Editing a minibinder against a Eubacteriales carrier domain-containing protein

The target is a carrier domain-containing protein from Eubacteriales.

Target sequence: MELKDLIKVIERFIPDYRNSVTDETLLTDLGLSSLDMMILICEIEKIYKIDIDLTMLKNIKTVKDFYAAVIQ

Starting binder: SEIEERLEALKEIAAEMAALPPESLEGLAEKIETLEGALEEAAEVRFEAAADPNVPKDVKREAKAVFQDILDQYLEAKDEYENN

The predicted pose of the binder on its target:
Amino acid sequence: MELKDLIKVIERFIPDYRNSVTDETLLTDLGLSSLDMMILICEIEKIYKIDIDLTMLKNIKTVKDFYAAVIQ
Amino acid sequence: SEIEERLEALKEIAAEMAALPPESLEGLAEKIETLEGALEEAAEVRFEAAADPNVPKDVKREAKAVFQDILDQYLEAKDEYENN
């Protein structure tokens, strides 16, 4: 899984976001509800056949941090 | 435990929704509304189970599977509604 693939998945959940999503983008700036975040995680887990550790989400700030948690 | 009880309730809802025969648009809209509520609760249960070290790993896996099942049903029902 490449970072650009993760960004494309994230962008599907925020069609009204006015800025480009980059590895420096803060997850909190995306305005995702808890439900939308869980749906996003579920899609990633299904596409890449992985099991994301949800306890790591509390310490994640940026898209880059999220990507690092996904690929371990 | 509370998490396991909530999870069983969600599984019953998921089974009930999956067993419904093809519906009118009105019936399908009611199914979508029910699944939306169940999906929100399933997300809460999954987050809570993940955060609680006292919850067994098999329960955490089941919470993930239940969320995925309800999500799949929800997306299918919405697609069916929008195409009819």

All structures and binding effects here are computed predictions, not laboratory measurements.

1. A50R replaces the binder's Ala50, which rests against the target's Leu54. Is this variant at least as good as its parent, the starting design? No, it is predicted to fall short. No reliable bound arrangement emerges, perhaps because arginine is too long and polar for this nonpolar spot.

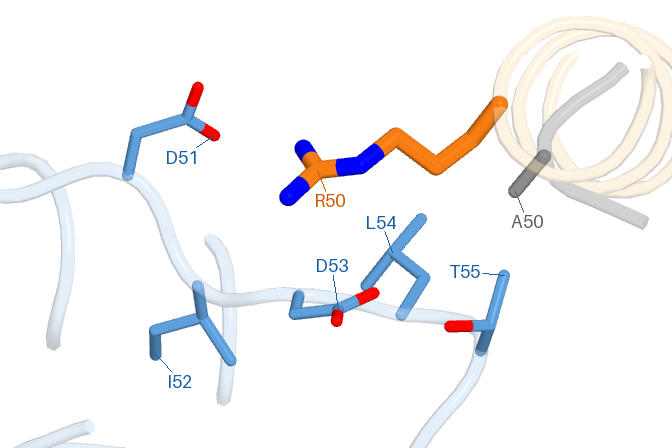
A50R near the target's Leu54 and Thr55, with the old side chain gray, the new one orange and target residues blue. Throughout, dashed lines are the polar contacts of just the one model drawn; the text counts only contacts that most of the models share.

2. S24D changes a binder loop with no steady target contact, F47N replaces a ring touching the target's Ser34, Met38 and Leu57, and K64R alters a lysine salt-bridged to its Glu45 and Asp51. What do they do to the interaction? They are predicted to loosen it. The binder's placement becomes uncertain, and no single edit can be blamed.

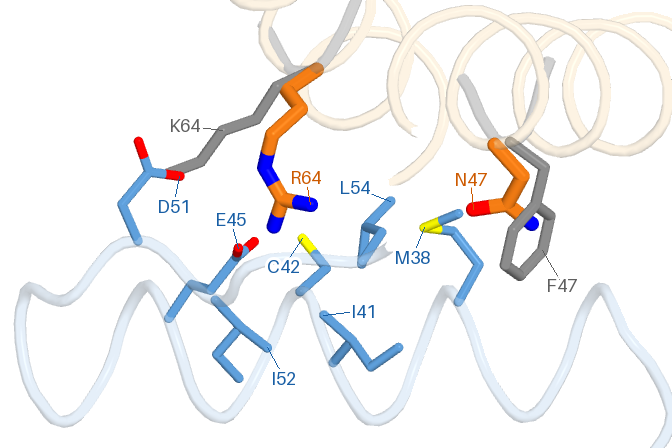
F47N and K64R laid onto the parent's pose, near the target's Met38, Glu45 and Asp51.

3. L75K puts a positive charge on the binder's third helix, where Leu75 makes no lasting target contact. Does it hurt binding? No, it is predicted to help, and this variant becomes the parent. Lys75 forms a salt bridge with the target's Glu43, which probably explains the gain.

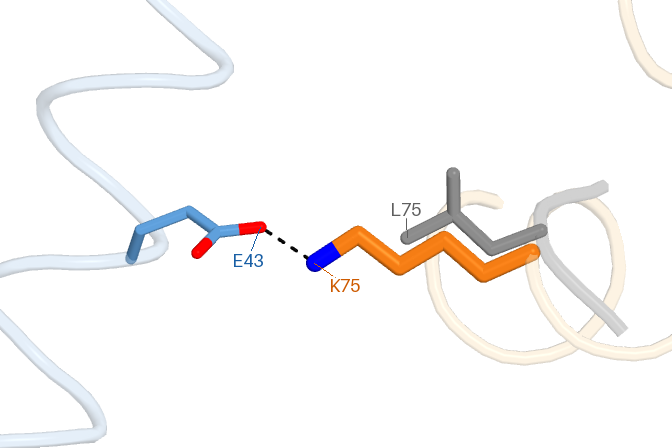
L75K beside the target's Glu43.

4. R46W replaces the second helix's Arg46, which touches the target's Met38 and Leu54 and pairs with its Glu45. Does this favor or disfavor binding? It disfavors binding in the prediction. Trp46 keeps the nonpolar contacts but loses the salt bridge, and binder Phe47 leaves target Ser34. A large hydrophobic group may be a poor neighbor for Glu45.

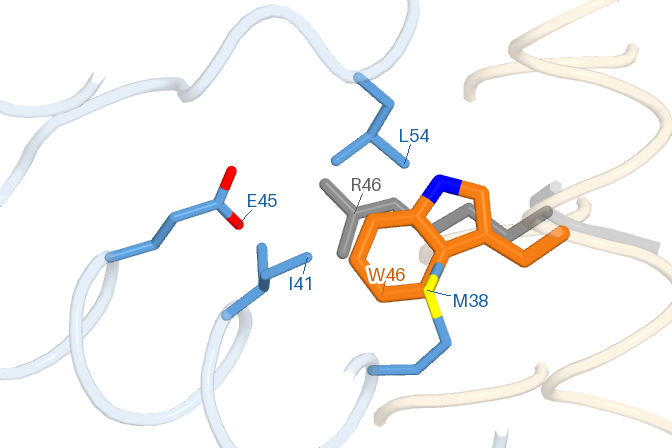
R46W among the target's Met38, Glu45 and Leu54.

5. F67W enlarges the third helix's Phe67, which nestles among the target's Leu35, Met38, Ile39 and Cys42. Does the variant measure up to the parent? No, its predicted binding falls far short. It finds no dependable docking position, suggesting that this hydrophobic patch cannot accommodate the larger ring.

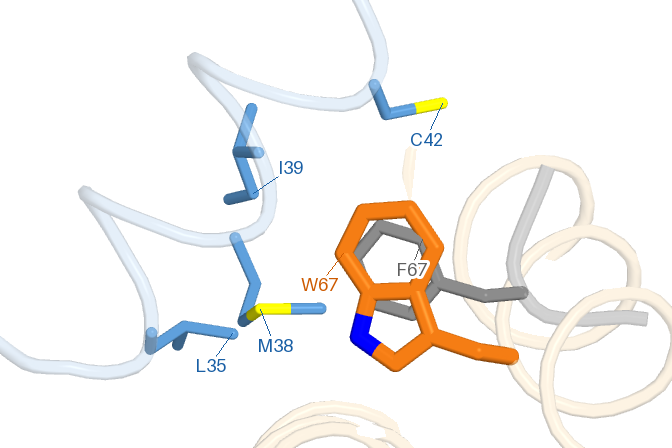
F67W with the target's Leu35, Met38, Ile39 and Cys42.

6. K64N, F67V and Q68S shorten binder residues that meet, respectively, the target's Glu45 and Asp51, its hydrophobic patch, and its Cys42. What happens to the interaction? It loosens greatly in the model. Asn64 and Val67 only graze the target, and Ser68 has no steady partner. The binder shifts, taking its Arg46 and Phe47 off target Met38. Together, the shorter side chains probably reach too little of the surface.

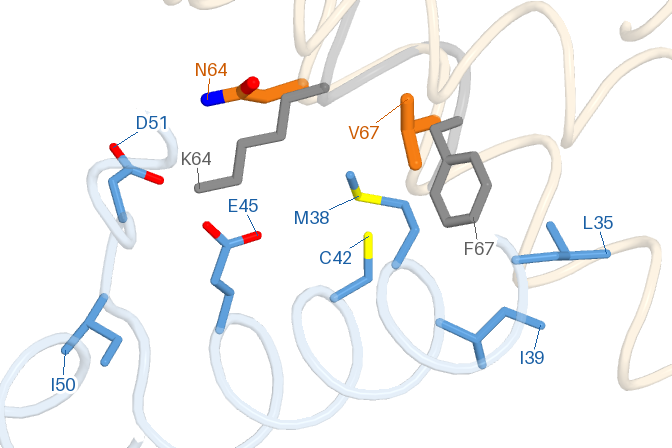
F67V and K64N near the target's Met38, Cys42, Glu45 and Asp51.

7. K64Y puts an aromatic ring in place of the binder lysine paired with the target's Glu45 and Asp51. Does binding suffer? Yes, predicted binding suffers badly. No convincing complex forms, plausibly because neutral tyrosine cannot balance these acidic residues.

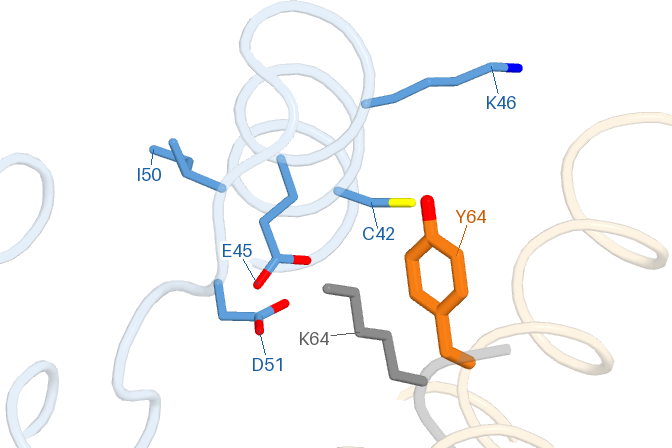
K64Y near the target's Glu45 and Asp51.

8. R46N removes the arginine contacting the target's Met38, Leu54 and Glu45, while A50S adds a hydroxyl beside its Leu54. Is binding favored or disfavored? Neither, by the prediction, and the parent stays. Asn46 retains only Met38, and Ser50 still meets Leu54. Binder Gln68 and Leu71 leave target Cys42, but binder Lys64 gains target Leu54 and a hydrogen bond to the Ile52 backbone, possibly offsetting the losses.

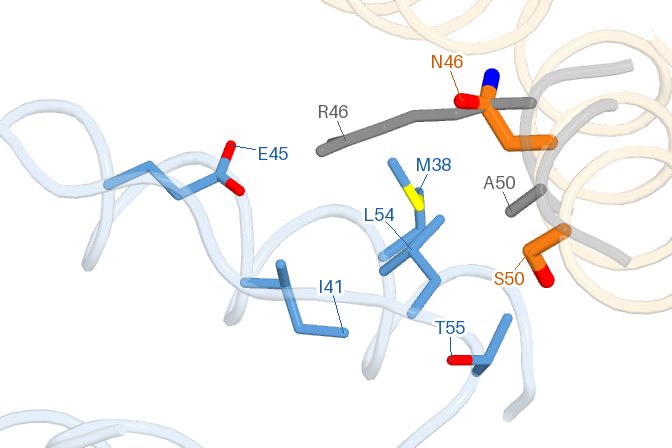
R46N and A50S with the target's Met38, Glu45 and Leu54.

9. F47Q and L71N put polar amides in place of binder Phe47, on the target's Ser34 and Met38, and binder Leu71, on its Ile39 and Cys42. Does this variant clear the parent's bar? Yes, it surpasses it in the prediction and becomes the parent. Gln47 keeps Met38, Asn71 keeps Cys42, and binder Leu39 now reaches target Ile39. These positions may suit polar groups, though neither edit is tested alone.

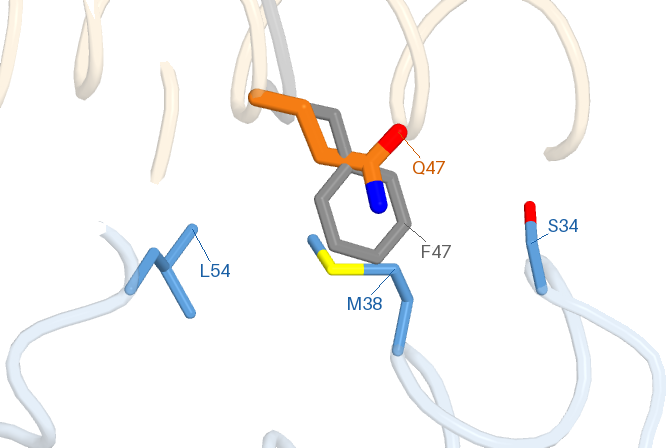
F47Q near the target's Ser34, Met38 and Leu54.

10. R46M puts an uncharged chain where the binder's arginine lies along the target's Met38 and Leu54 and bridges to its Glu45. What does that do to the interaction? It sharply loosens the modelled interaction. Met46 touches Met38, Leu54 and now target Cys42, but the salt bridge is gone. Extra nonpolar contact apparently cannot pay for putting a greasy group beside Glu45.

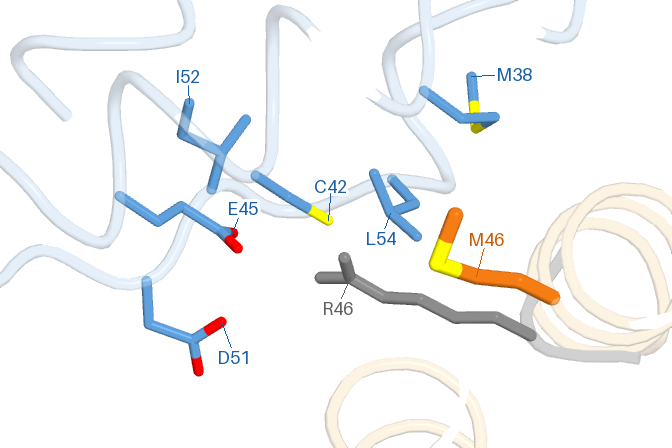
R46M among the target's Met38, Cys42, Glu45 and Leu54.

11. R46T replaces that same arginine, A51I enlarges an alanine grazing the target's Thr55, and F67T removes the ring on its Met38, Ile39 and Cys42. Do they hurt binding? Yes, severely, according to the prediction. Thr46 keeps only Met38, Thr67 only Cys42, and Ile51 has no steady partner. Binder Leu39 also loses target Leu35. The combined losses seem to outweigh new hydrogen bonds from binder Lys64 and Asn71.

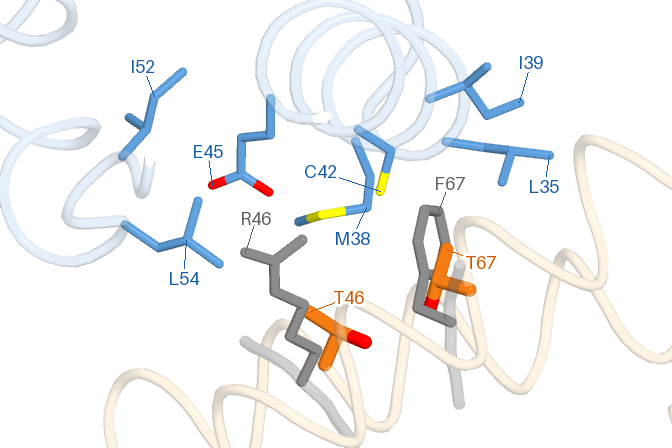
R46T and F67T with the target's Met38, Ile39, Cys42 and Glu45.

12. K11E, P21E and A65S alter the binder's first helix, a loop and its third helix, all at sites without steady target contact. Do they favor or disfavor binding? They are predicted to do neither, so the parent is kept. The new residues do not engage the target either, which likely explains the tolerance.

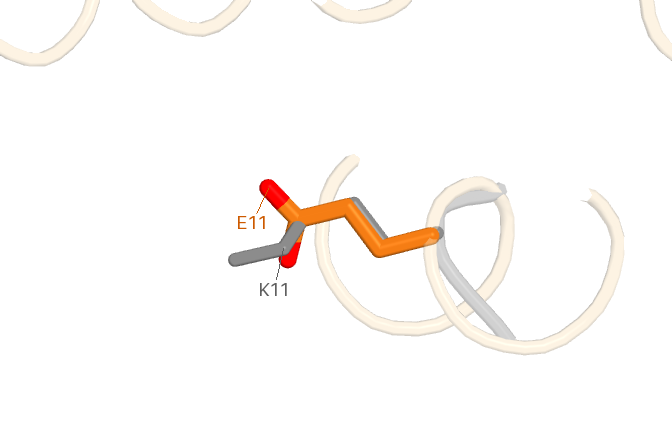
K11E, with no target residue close enough to draw.

13. L39I changes a leucine on the target's Leu35 and Ile39, E40I a glutamate brushing its Leu35, and F67Y the ring on its Met38, Ile39 and Cys42. Can the variant match the parent? No, it is computed to fall far short. Both new isoleucines touch Leu35, and Tyr67 hydrogen-bonds to the Met38 backbone. However, binder positions 39 and 67 lose target Ile39, Arg46 and Gln47 lose Met38, and Ala50 loses target Leu54. Disturbed packing is the likely cost.

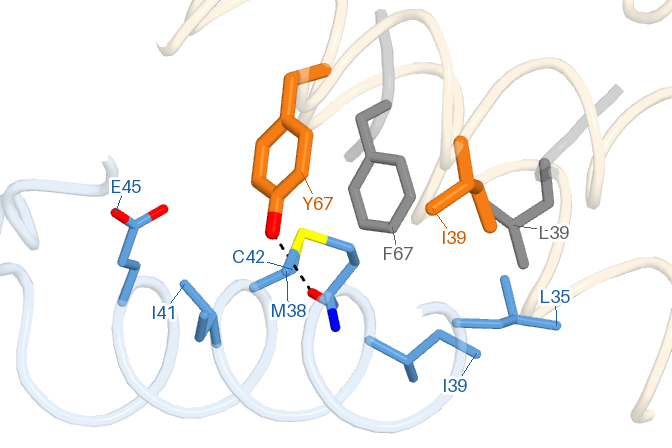
F67Y and L39I near the target's Leu35, Met38, Ile39 and Cys42.

14. A19E changes a first-helix site with no regular target contact, while Q68E and N71L replace binder residues touching the target's Cys42. How does the interaction respond? It is expected to loosen. Glu19 stays uninvolved, and the restored Leu71 regains target Ile39 as binder Leu39 loses it. Glu68 sits near the target's Glu45, so charge repulsion may contribute.

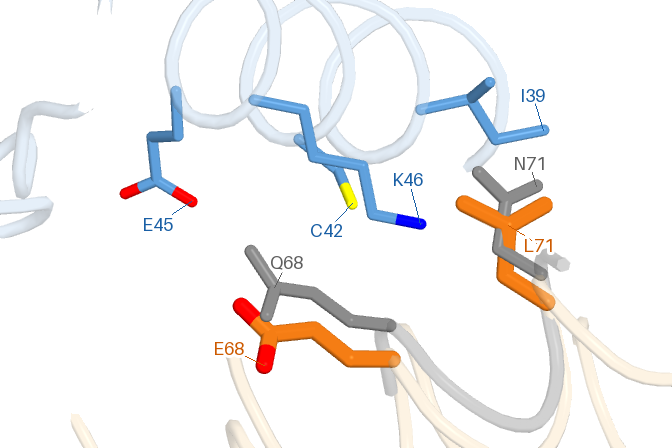
Q68E and N71L with the target's Ile39, Cys42 and Glu45.

15. F67Y, now alone, adds a hydroxyl to the binder ring lying on the target's Met38, Ile39 and Cys42. Does it harm binding? Yes, the predicted harm is large. Tyr67 hydrogen-bonds to the Met38 backbone but packs only against Cys42, while binder Arg46 and Ala50 lose target Met38 and Leu54, respectively. Satisfying the hydroxyl seems to disrupt the surrounding nonpolar fit.

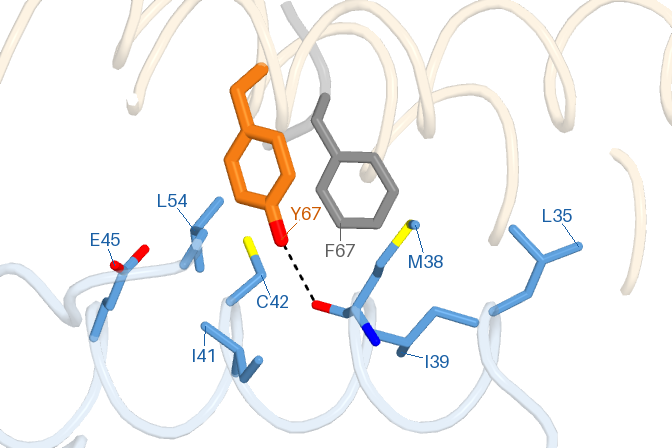
F67Y among the target's Met38, Ile39, Cys42 and Leu54.

16. Q68W puts a bulky ring where the binder's Gln68 touches the target's Cys42. Does this work for or against binding? Against it, in the prediction. Trp68 keeps Cys42, adds the target's Glu45 and Lys46, and hydrogen-bonds to Glu45. These contacts do not explain the decline.

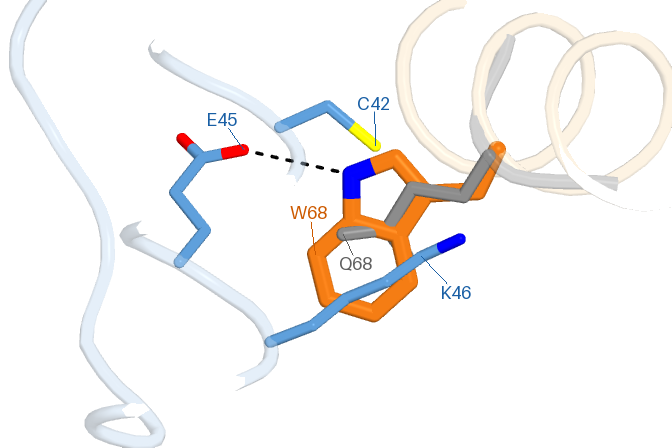
Q68W beside the target's Cys42, Glu45 and Lys46.

17. E36K reverses a charge on the binder's second helix and A65S adds a hydroxyl on its third, both at sites lacking steady target contact. Is the variant as good as the parent? Yes, it is predicted to match it, though the parent stays. Neither new residue engages the target, and a hydrogen bond from binder Asn71 to target Glu43 brings no evident gain.

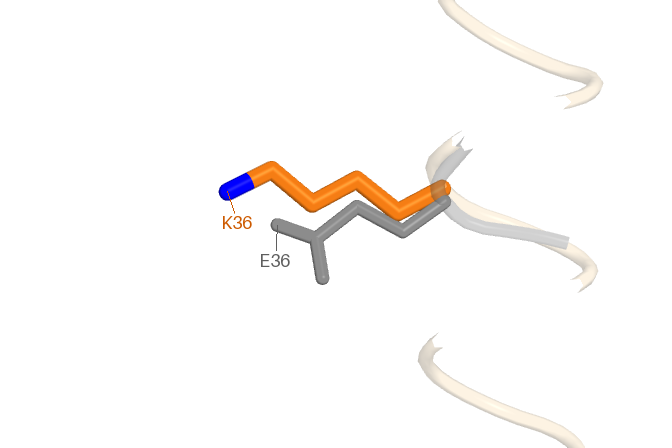
E36K, with no target residue near enough to show.

18. E36K and Q73V change binder residues with no lasting target contact, and K64R replaces the lysine paired with the target's Asp51. What do they do to the interaction? They tighten it in the model, making this variant the parent. Arg64 keeps the salt bridge and lies against target Glu45 and Asp51, Lys36 meets target Leu35, and Val73 stays uninvolved. Binder Arg46 gains a hydrogen bond to the target's Ile52 backbone. Broader contact may explain the gain, but no edit can take sole credit.

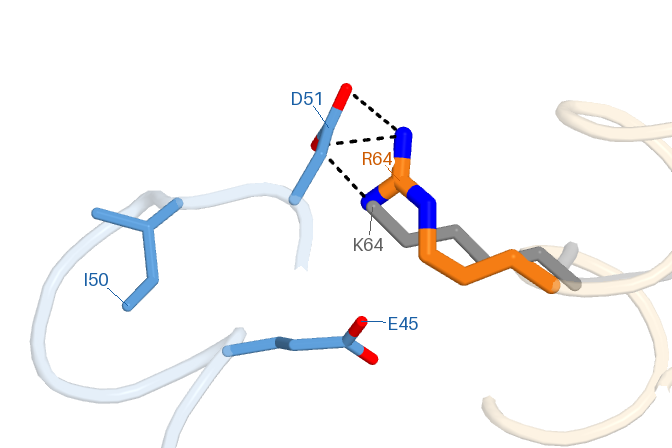
K64R with the target's Glu45, Ile50 and Asp51.

19. F67Y is made in this new parent, whose Phe67 touches the target's Leu35, Met38, Ile39 and Cys42. Does it hurt binding here? Yes, computed binding drops steeply. Tyr67 again bonds to the Met38 backbone but gives up Leu35 and Ile39, and binder Arg46 and Gln47 come off Met38. Despite new contacts elsewhere, the hydroxyl appears ill-suited to this patch.

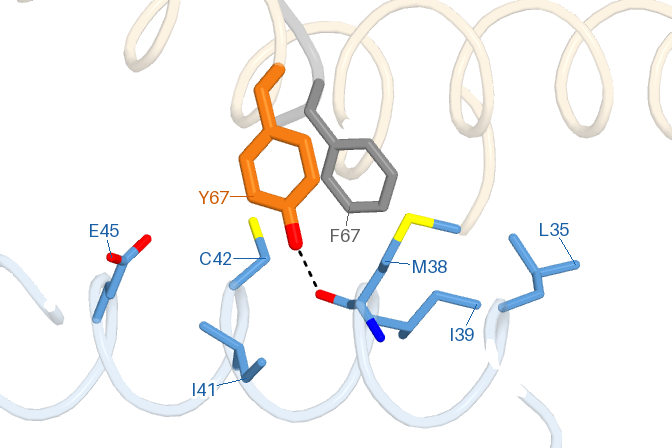
F67Y near the target's Leu35, Met38, Ile39 and Cys42.

The best design is variant 18, which carries E36K, F47Q, K64R, L71N, Q73V and L75K. It is predicted to bind far better than the start, with a confidently modelled interface.

Final binder: SEIEERLEALKEIAAEMAALPPESLEGLAEKIETLKGALEEAAEVRQEAAADPNVPKDVKREARAVFQDINDVYKEAKDEYENN

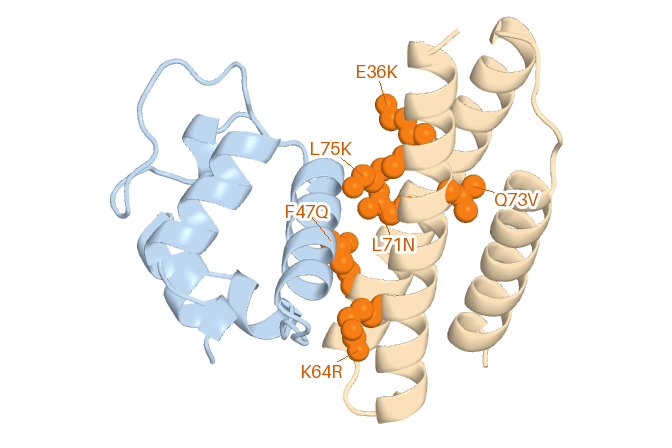
The final complex, with the target pale blue, the binder pale orange and side chains that differ from the start as orange spheres.

The predictions favor a binder whose second and third helices cover the target's hydrophobic patch and complement the charges around it. At the center, binder Phe67 meets the target's Leu35, Met38, Ile39 and Cys42. Tryptophan or tyrosine there is very costly, as are the combinations containing valine or threonine. Binder Leu39 and Ala43 extend the nonpolar contact, while Lys36 and Glu40 lean on target Leu35. Position 50 appears to need a small side chain against target Leu54, and polar amides at 47 and 71 do well together.

Around that center, the predictions favor salt bridges from binder Arg46 to target Glu45, Arg64 to Asp51, and Lys75 to Glu43. Binder Asp72 also pairs with target Lys46, though it is never varied. Position 46 tolerates asparagine alongside A50S, but fares poorly with large hydrophobic residues. The models also argue against tyrosine at 64, tryptophan at 68, arginine at 50 and, less certainly, a negative charge near target Glu45. An added hydrogen bond is not expected to pay off when it disturbs the central packing.